# Tuning a minibinder against hydrogenase 2 maturation protease

The target was hydrogenase 2 maturation protease from Escherichia coli: MRILVLGVGNILLTDEAIGVRIVEALEQRYILPDYVEILDGGTAGMELLGDMANRDHLIIADAIVSKKNAPGTMMILRDEEVPALFTNKISPHQLGLADVLSALRFTGEFPKKLTLVGVIPESLEPHIGLTPTVEAMIEPALEQVLAALRESGVEAIPREAIHD

The starting minibinder had 80 residues: SKRIVRRIIAALGRLAAAFERALDEGDPNRFSQADLDQLEAFMERLRRFVRRMGPGPEADAFERAFDRLLALVREVRRRQ

Modelled complex:
Amino acid sequence: MRILVLGVGNILLTDEAIGVRIVEALEQRYILPDYVEILDGGTAGMELLGDMANRDHLIIADAIVSKKNAPGTMMILRDEEVPALFTNKISPHQLGLADVLSALRFTGEFPKKLTLVGVIPESLEPHIGLTPTVEAMIEPALEQVLAALRESGVEAIPREAIHD
Amino acid sequence: SKRIVRRIIAALGRLAAAFERALDEGDPNRFSQADLDQLEAFMERLRRFVRRMGPGPEADAFERAFDRLLALVREVRRRQ
């Protein structure tokens, strides 16, 4: 079994960092089996193709821009819903995660299960640190990542439970 | 870095193998014309990214992998 929990986003753009902060929290607070990989993908979309290929479950944490949903809202998308949501958000000078997922369809290496835990940003201005609105979503989003892991039979062990 | 470009070249190789399989199996309509258009746009963004990293052996290898994949995509499109 091969599972990847991938956080993506730019830590220099306020709430675009939410995906990275979610996987940081997962890694800091839980112990996972060796077959579960946690990856801070930053903004490095194109080099991730090999990491994302042929996963039994690919779990992505990311910011989702939406005109219909309020900032601080969470969206959970699965399988073909994920690439269908992604319009090309990336400028010509960056490679987007949507392009990588499309490439995996061409190669036949699309994950067996794909889950996106998305949070709607409040601010994308240059700034290190989340808005209070989006920071409050770390805990609910982390719970959704843990729920996605349980769907694949993974029980994460809280690090504090080990110490006490 | 040179490691990033090598991973991109490997990704192009995976794509080329998929297109070769479609041609070998006589299934050029496996991918829609819209899918092929999206892939070519993606390939152009990759090329611009690699070229911004400057010339060198990895950039040359990328261009060869790029040209091979493009030829395969065009052949699939021609058979549609």
């Amino acid at each position: 079994m091969r599972i990847l929990v991938l956080g993506v986003g730019n830590i220099l753009l306020t709430d675009e960092a939410i995906g990275v902060r979610i996987v940081e929290a997962l890694e800091q607070r839980y112990i996972l089996p060796d077959y579960v990989e946690i990856l801070d993908g930053g903004t490095a979309g194109m080099e991730l193709l090999g990491d994302m290929a042929n996963r039994d479950h690919l779990i992505i944490a990311d910011a989702i821009v939406s005109k219909k949903n309020a900032p601080g809202t969470m969206m959970i998308l699965r399988d073909e819903e994920v690439p269908a949501l992604f319009t090309n958000k990336i400028s010509p000078h960056q490679l987007g995660l949507a392009d990588v997922l499309s490439a995996l369809r061409f190669t036949g290496e699309f994950p067996k299960k794909l889950t996106l835990v998305g949070v709607i940003p409040e601010s994308l201005e240059p700034h290190i640190g989340l808005t209070p609105t989006v920071e409050a979503m770390i805990e609910p989003a982390l719970e959704q990542v843990l729920a996605a892991l349980r769907e694949s039979g993974v029980e994460a062990i809280p690090r504090e439970a080990i110490h006490d | 870095s040179k490691r990033i470009v090598r991973r991109i070249i490997a990704a192009l190789g995976r794509l080329a193998a998929a297109f070769e399989r479609a041609l070998d199996e006589g299934d050029p309509n496996r991918f829609s014309q819209a899918d092929l258009d999206q892939l070519e746009a993606f390939m152009e963004r990759l090329r611009r990214f690699v070229r911004r990293m400057g010339p060198g052996p990895e950039a040359d290898a990328f261009e060869r992998a790029f040209d091979r994949l493009l030829a395969l995509v065009r052949e699939v499109r021609r058979r549609q």

All structures and binding changes described here were computed, not measured.

## Helix 1 and the loop

The first mutant carried F19L in binder helix 1. The starting design could not be placed reliably on the target, so F19 had no known partners. With F19L in place, the binder roughly matched the start in predicted binding. Its placement remained uncertain, and the start stayed on as the working design.

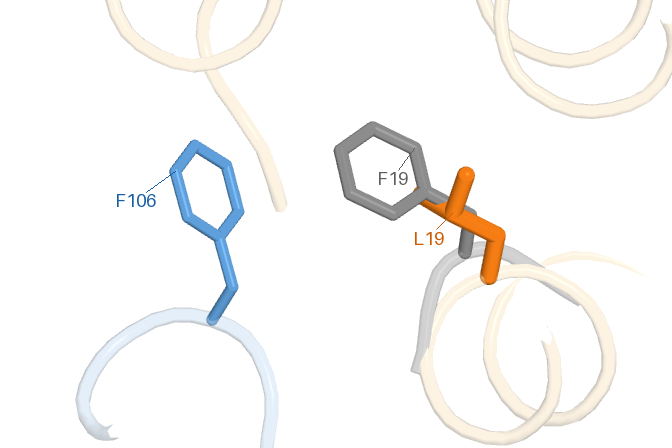
F19L near target F106, with the old side chain in gray, the new one in orange and target residues in blue. Each close-up shows one of several predicted models, with close polar atoms joined by dashes; the text follows the consensus of the predictions, so the two can differ.

F31L exchanged an aromatic ring in the binder's loop, its contacts also unknown, for a branched side chain. The predicted effect on binding was a reduction. There was no dependable structure to explain it.

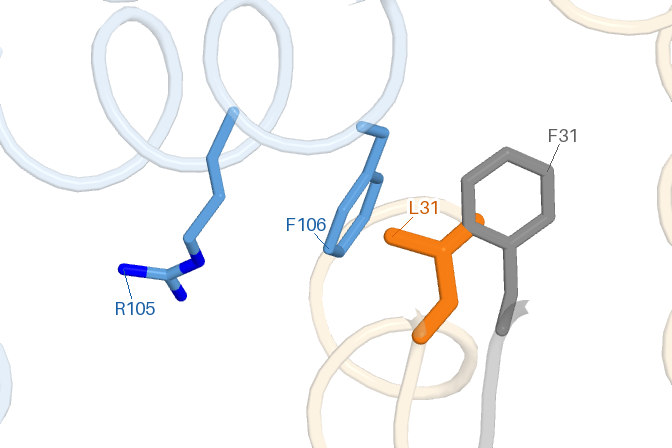
F31L beside target R105 and F106.

A18W replaced a helix 1 methyl group with a bulky indole. This variant was dropped, as it was expected to bind worse than the working design. It too lacked a settled position on the target.

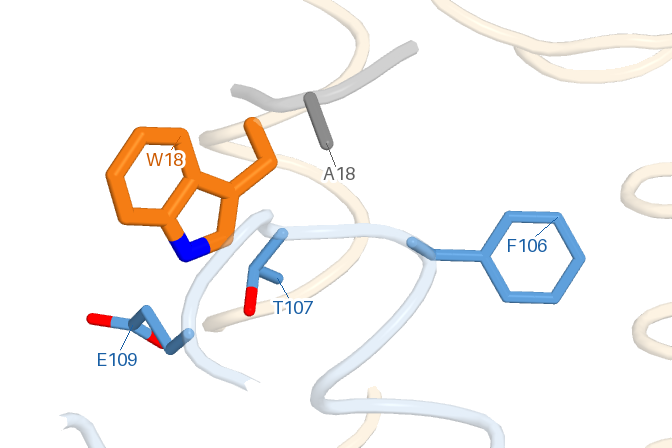
A18W with target F106, T107 and E109.

## Along both helices

Q38A removed an amide from binder helix 2, where contacts were likewise undefined. The variant was predicted to bind less avidly than the working design. Alanine's side chain cannot form hydrogen bonds, which may have mattered, though no reliable complex emerged to confirm this.

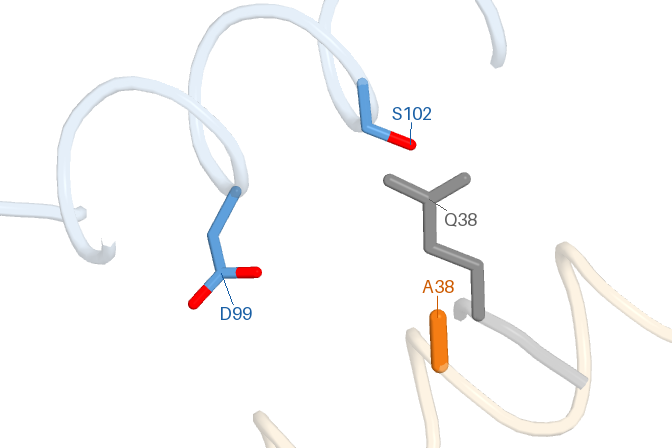
Q38A near target D99 and S102.

I8L+Q38L put a leucine in each helix, again at positions without known partners. With both in place, the binder underperformed the working design in the predictions. The binding mode stayed unresolved, and neither mutation could be blamed alone.

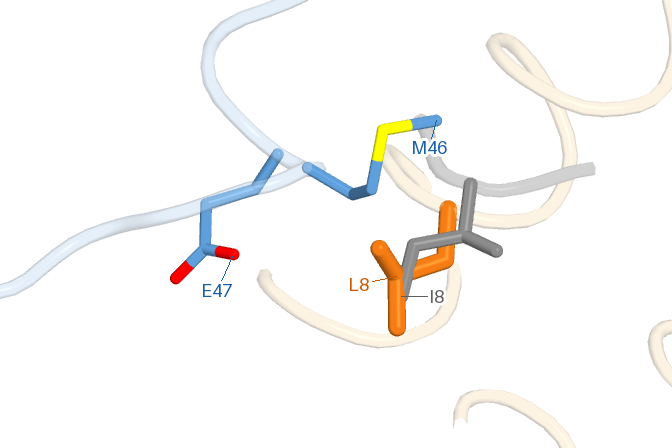
The I8L half of the pair, with target M46 and E47.

F42I exchanged a helix 2 ring, with no assignable contacts, for a smaller, branched side chain. The effect on computed binding was a large improvement, and this mutant became the working design. The binder now took a well-defined position, with I42 against target D99. The phenylalanine had probably been too bulky to let helix 2 settle onto the target.

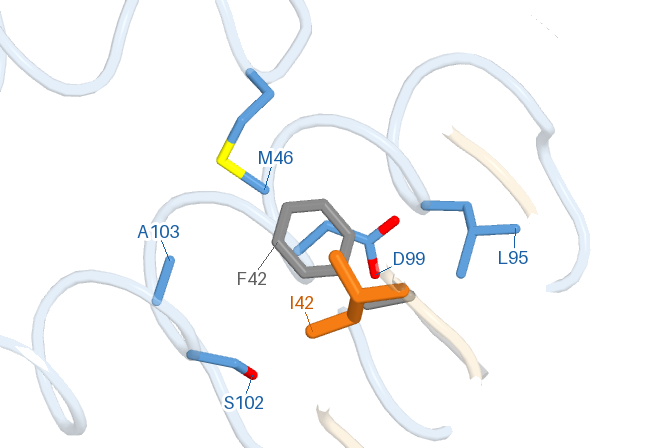
F42I among target M46, L95, D99, S102 and A103.

## Around target M46 and L49

I4T+A11W changed two helix 1 residues: I4, which rested on target E47, and A11, which touched target M46 and L49. The variant was discarded, with far worse predicted binding. The defined binding mode disappeared. Tryptophan may have overfilled a space suited to alanine, although losing I4 could also have contributed.

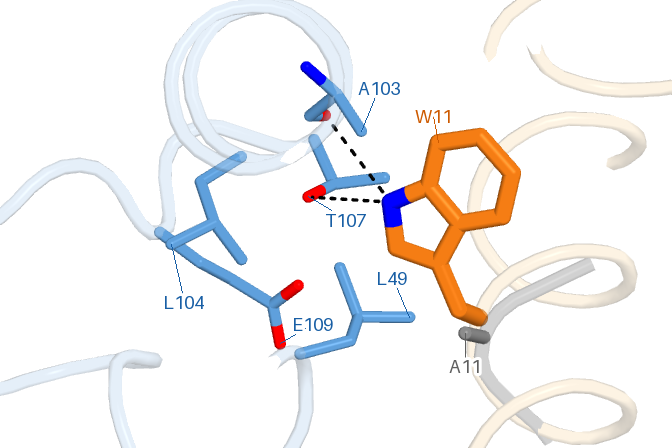
A11W with target L49, A103, L104, T107 and E109, the old binder laid onto the new pose.

L46W enlarged a helix 2 residue that lay against target M46. The variant was predicted to bind far less avidly than the working design. W46 still reached that methionine, and binder F49 joined it, but binder A11 lost target M46 and binder R14 lost target L49. Extra bulk on helix 2 seemed to lever part of helix 1 away.

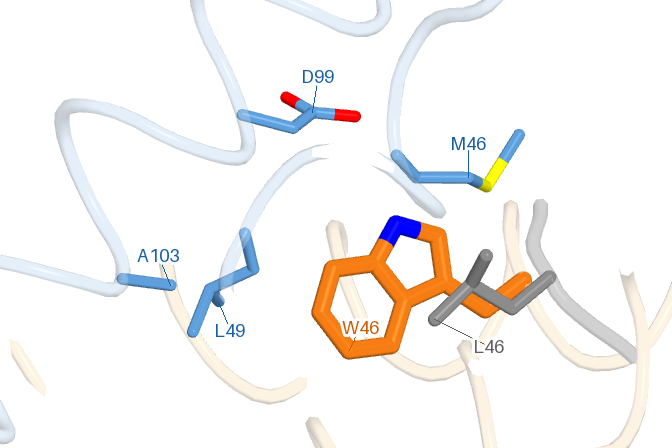
L46W with target M46, L49, D99 and A103.

A11F changed only the binder alanine that sat against target M46 and L49. With it in place, the binder fell far short of the working design in modelled binding. It could no longer be positioned reliably, suggesting that an aromatic ring here was enough to obstruct the fit.

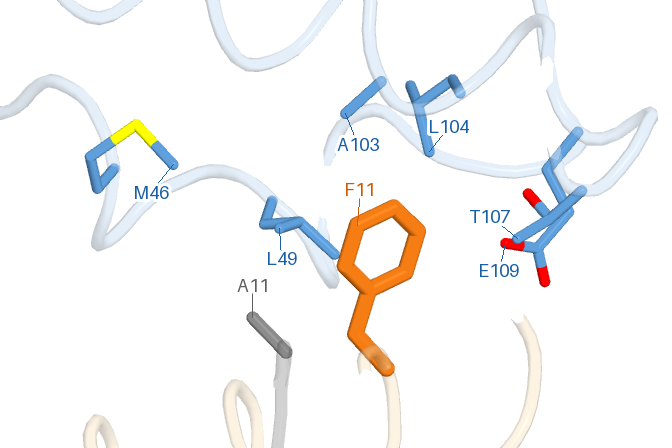
A11F among target M46, L49, A103, L104, T107 and E109.

## From target E47 to F106

I8L+F31H altered binder I8, which touched target M46 and E47, and binder F31, which leaned on target F106. The predicted effect was an improvement, and both mutations joined F42I in the working design. Each new residue kept its predecessor's partners. Binder R14 gained target G50 and binder I42 gained target M46, while binder I4 and A11 lost target E47 and M46, respectively. The interface may have settled into a better arrangement, but the credit could not be divided between the mutations.

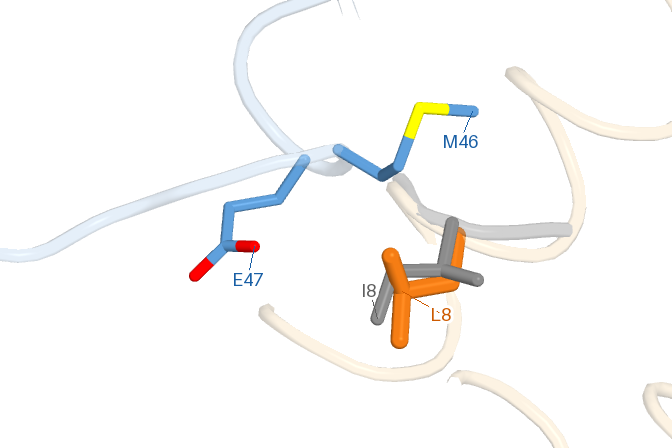
I8L, from the I8L+F31H pair, beside target M46 and E47.

L15F enlarged the helix 1 leucine that nestled against target A103 and T107. This variant was dropped because it was expected to bind far worse. F15 touched target A103 and F106, and binder R14, R21 and H31 made new contacts. However, binder L8, R14 and F19 lost target E47, G50 and F106, respectively. The ring apparently disturbed the surrounding fit more than the additions could repay.

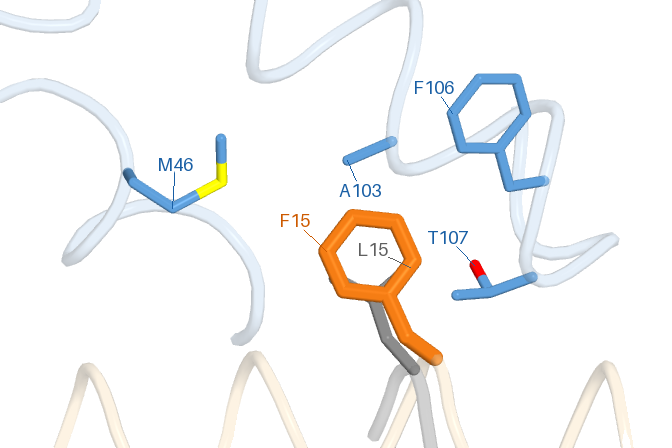
L15F with target M46, A103, F106 and T107.

H31Y+L36V changed the loop histidine resting on target F106 and a helix 2 leucine that only grazed it. The variant was predicted to bind less avidly than the working design. Y31 kept the contact and hydrogen-bonded to the backbone of target F106, as binder R21 did to that of target T107. But V36 had no lasting partner, and binder F19 slipped off target F106. Lost packing may have outweighed the hydrogen bonds, with either mutation potentially responsible.

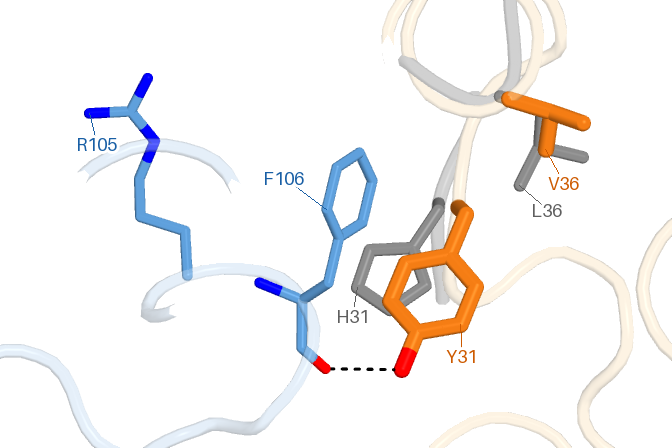
H31Y+L36V near target R105 and F106.

H31M replaced the same histidine, lying on target F106, with a flexible chain. With H31M in place, predicted binding dropped far below that of the working design. No reliable placement remained. Together with F31L, this suggested that the position preferred a flat ring.

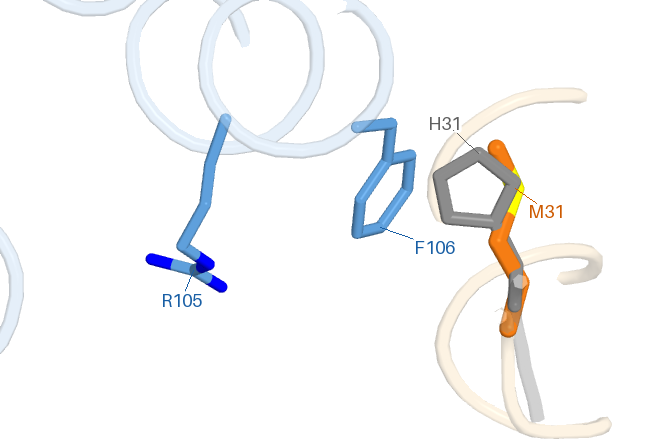
H31M beside target R105 and F106.

## Side chains near target E47

L8W put an indole where binder L8 met target M46 and E47. Its computed effect on binding was a reduction. W8 kept both partners and hydrogen-bonded to target E47, which binder I4 also touched again, but binder R14 lost target G50. The large ring perhaps nudged helix 1 out of its preferred position.

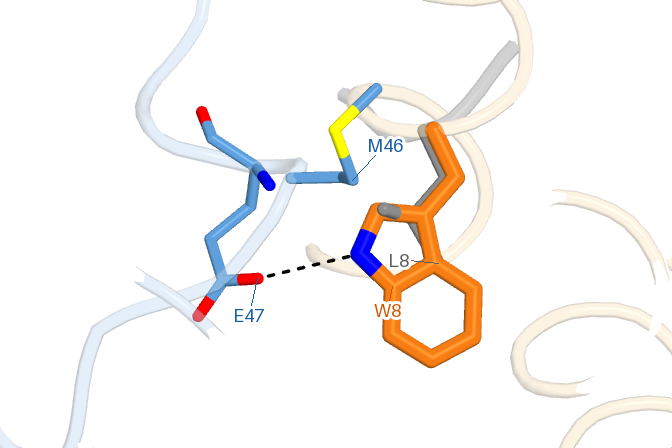
L8W with target M46 and E47.

L8N placed a small amide at that same contact with target M46 and E47. The variant brought no clear predicted gain or loss, so leucine stayed. N8 gave up target M46 but lay against target E47 and hydrogen-bonded to its backbone. Binder I4 regained target E47, while binder A18 lost target T107. The hydrogen bond plausibly offset the lost nonpolar contact.

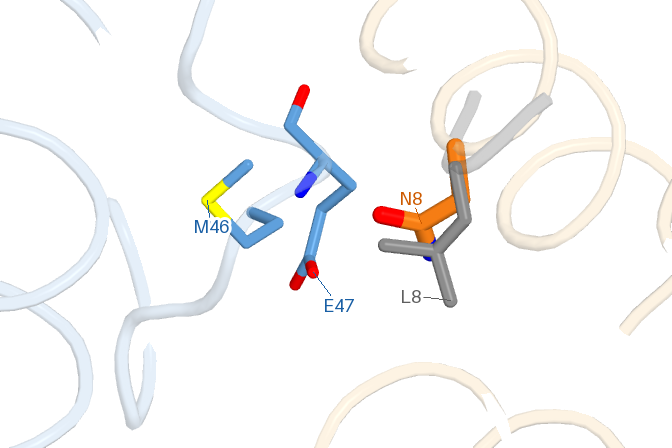
L8N with target M46 and E47.

F49R put a positive charge on helix 2, replacing a phenylalanine that had no consistent contact with the target. The variant was predicted to bind more avidly than the working design and was kept. R49 formed a salt bridge with target E47, probably turning an idle position into a useful one.

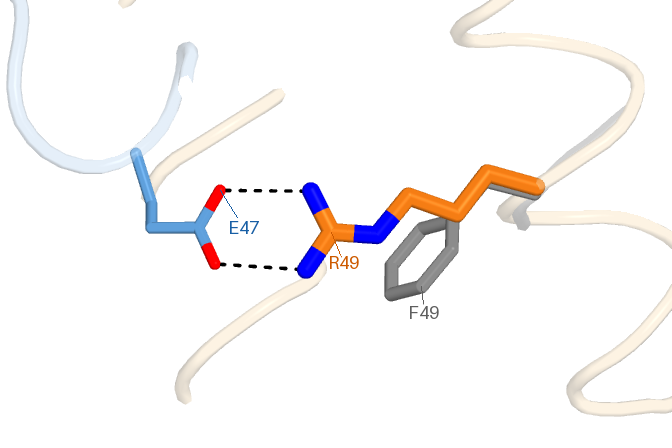
F49R beside target E47.

## The whole interface

The best design carried I8L+F31H+F42I+F49R and was predicted to bind far better than the start: SKRIVRRLIAALGRLAAAFERALDEGDPNRHSQADLDQLEAIMERLRRRVRRMGPGPEADAFERAFDRLLALVREVRRRQ

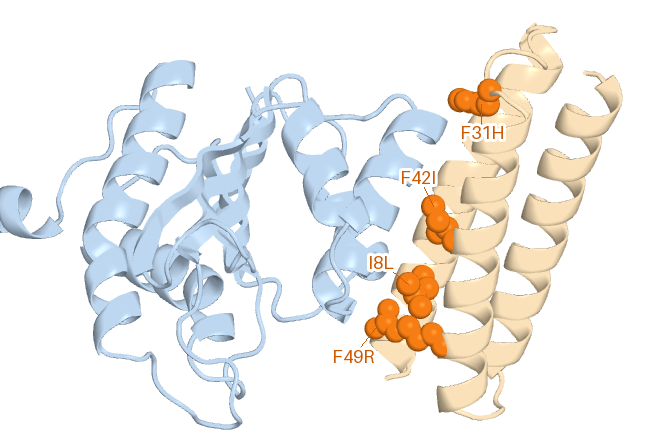
The final complex, with the target in pale blue, the binder in pale orange and side chains that differ from the start as orange spheres.

The predictions favored a compact nonpolar center. On the binder, that meant a tiny A11 against target L49 and aliphatic side chains nearby: L15 on target A103 and T107, I42 on target M46 and D99, and L46 on target M46. Binder F19, H31, D35 and L39 gathered around target F106, with a ring apparently preferred at position 31. Binder position 8 accepted either leucine or asparagine.

Around this center, the favored design met the target's acidic residues with arginines. Binder R7, R14, R45 and R49 paired with target D51, E109, D99 and E47, respectively, while binder Q38 hydrogen-bonded to target S102.

The predictions argued against aromatic bulk at binder positions 11, 15, 42 and 46, against tryptophan at 8 or 18, and against removing the amide at 38. Added hydrogen bonds did not raise predicted binding when they came with a loss of existing packing.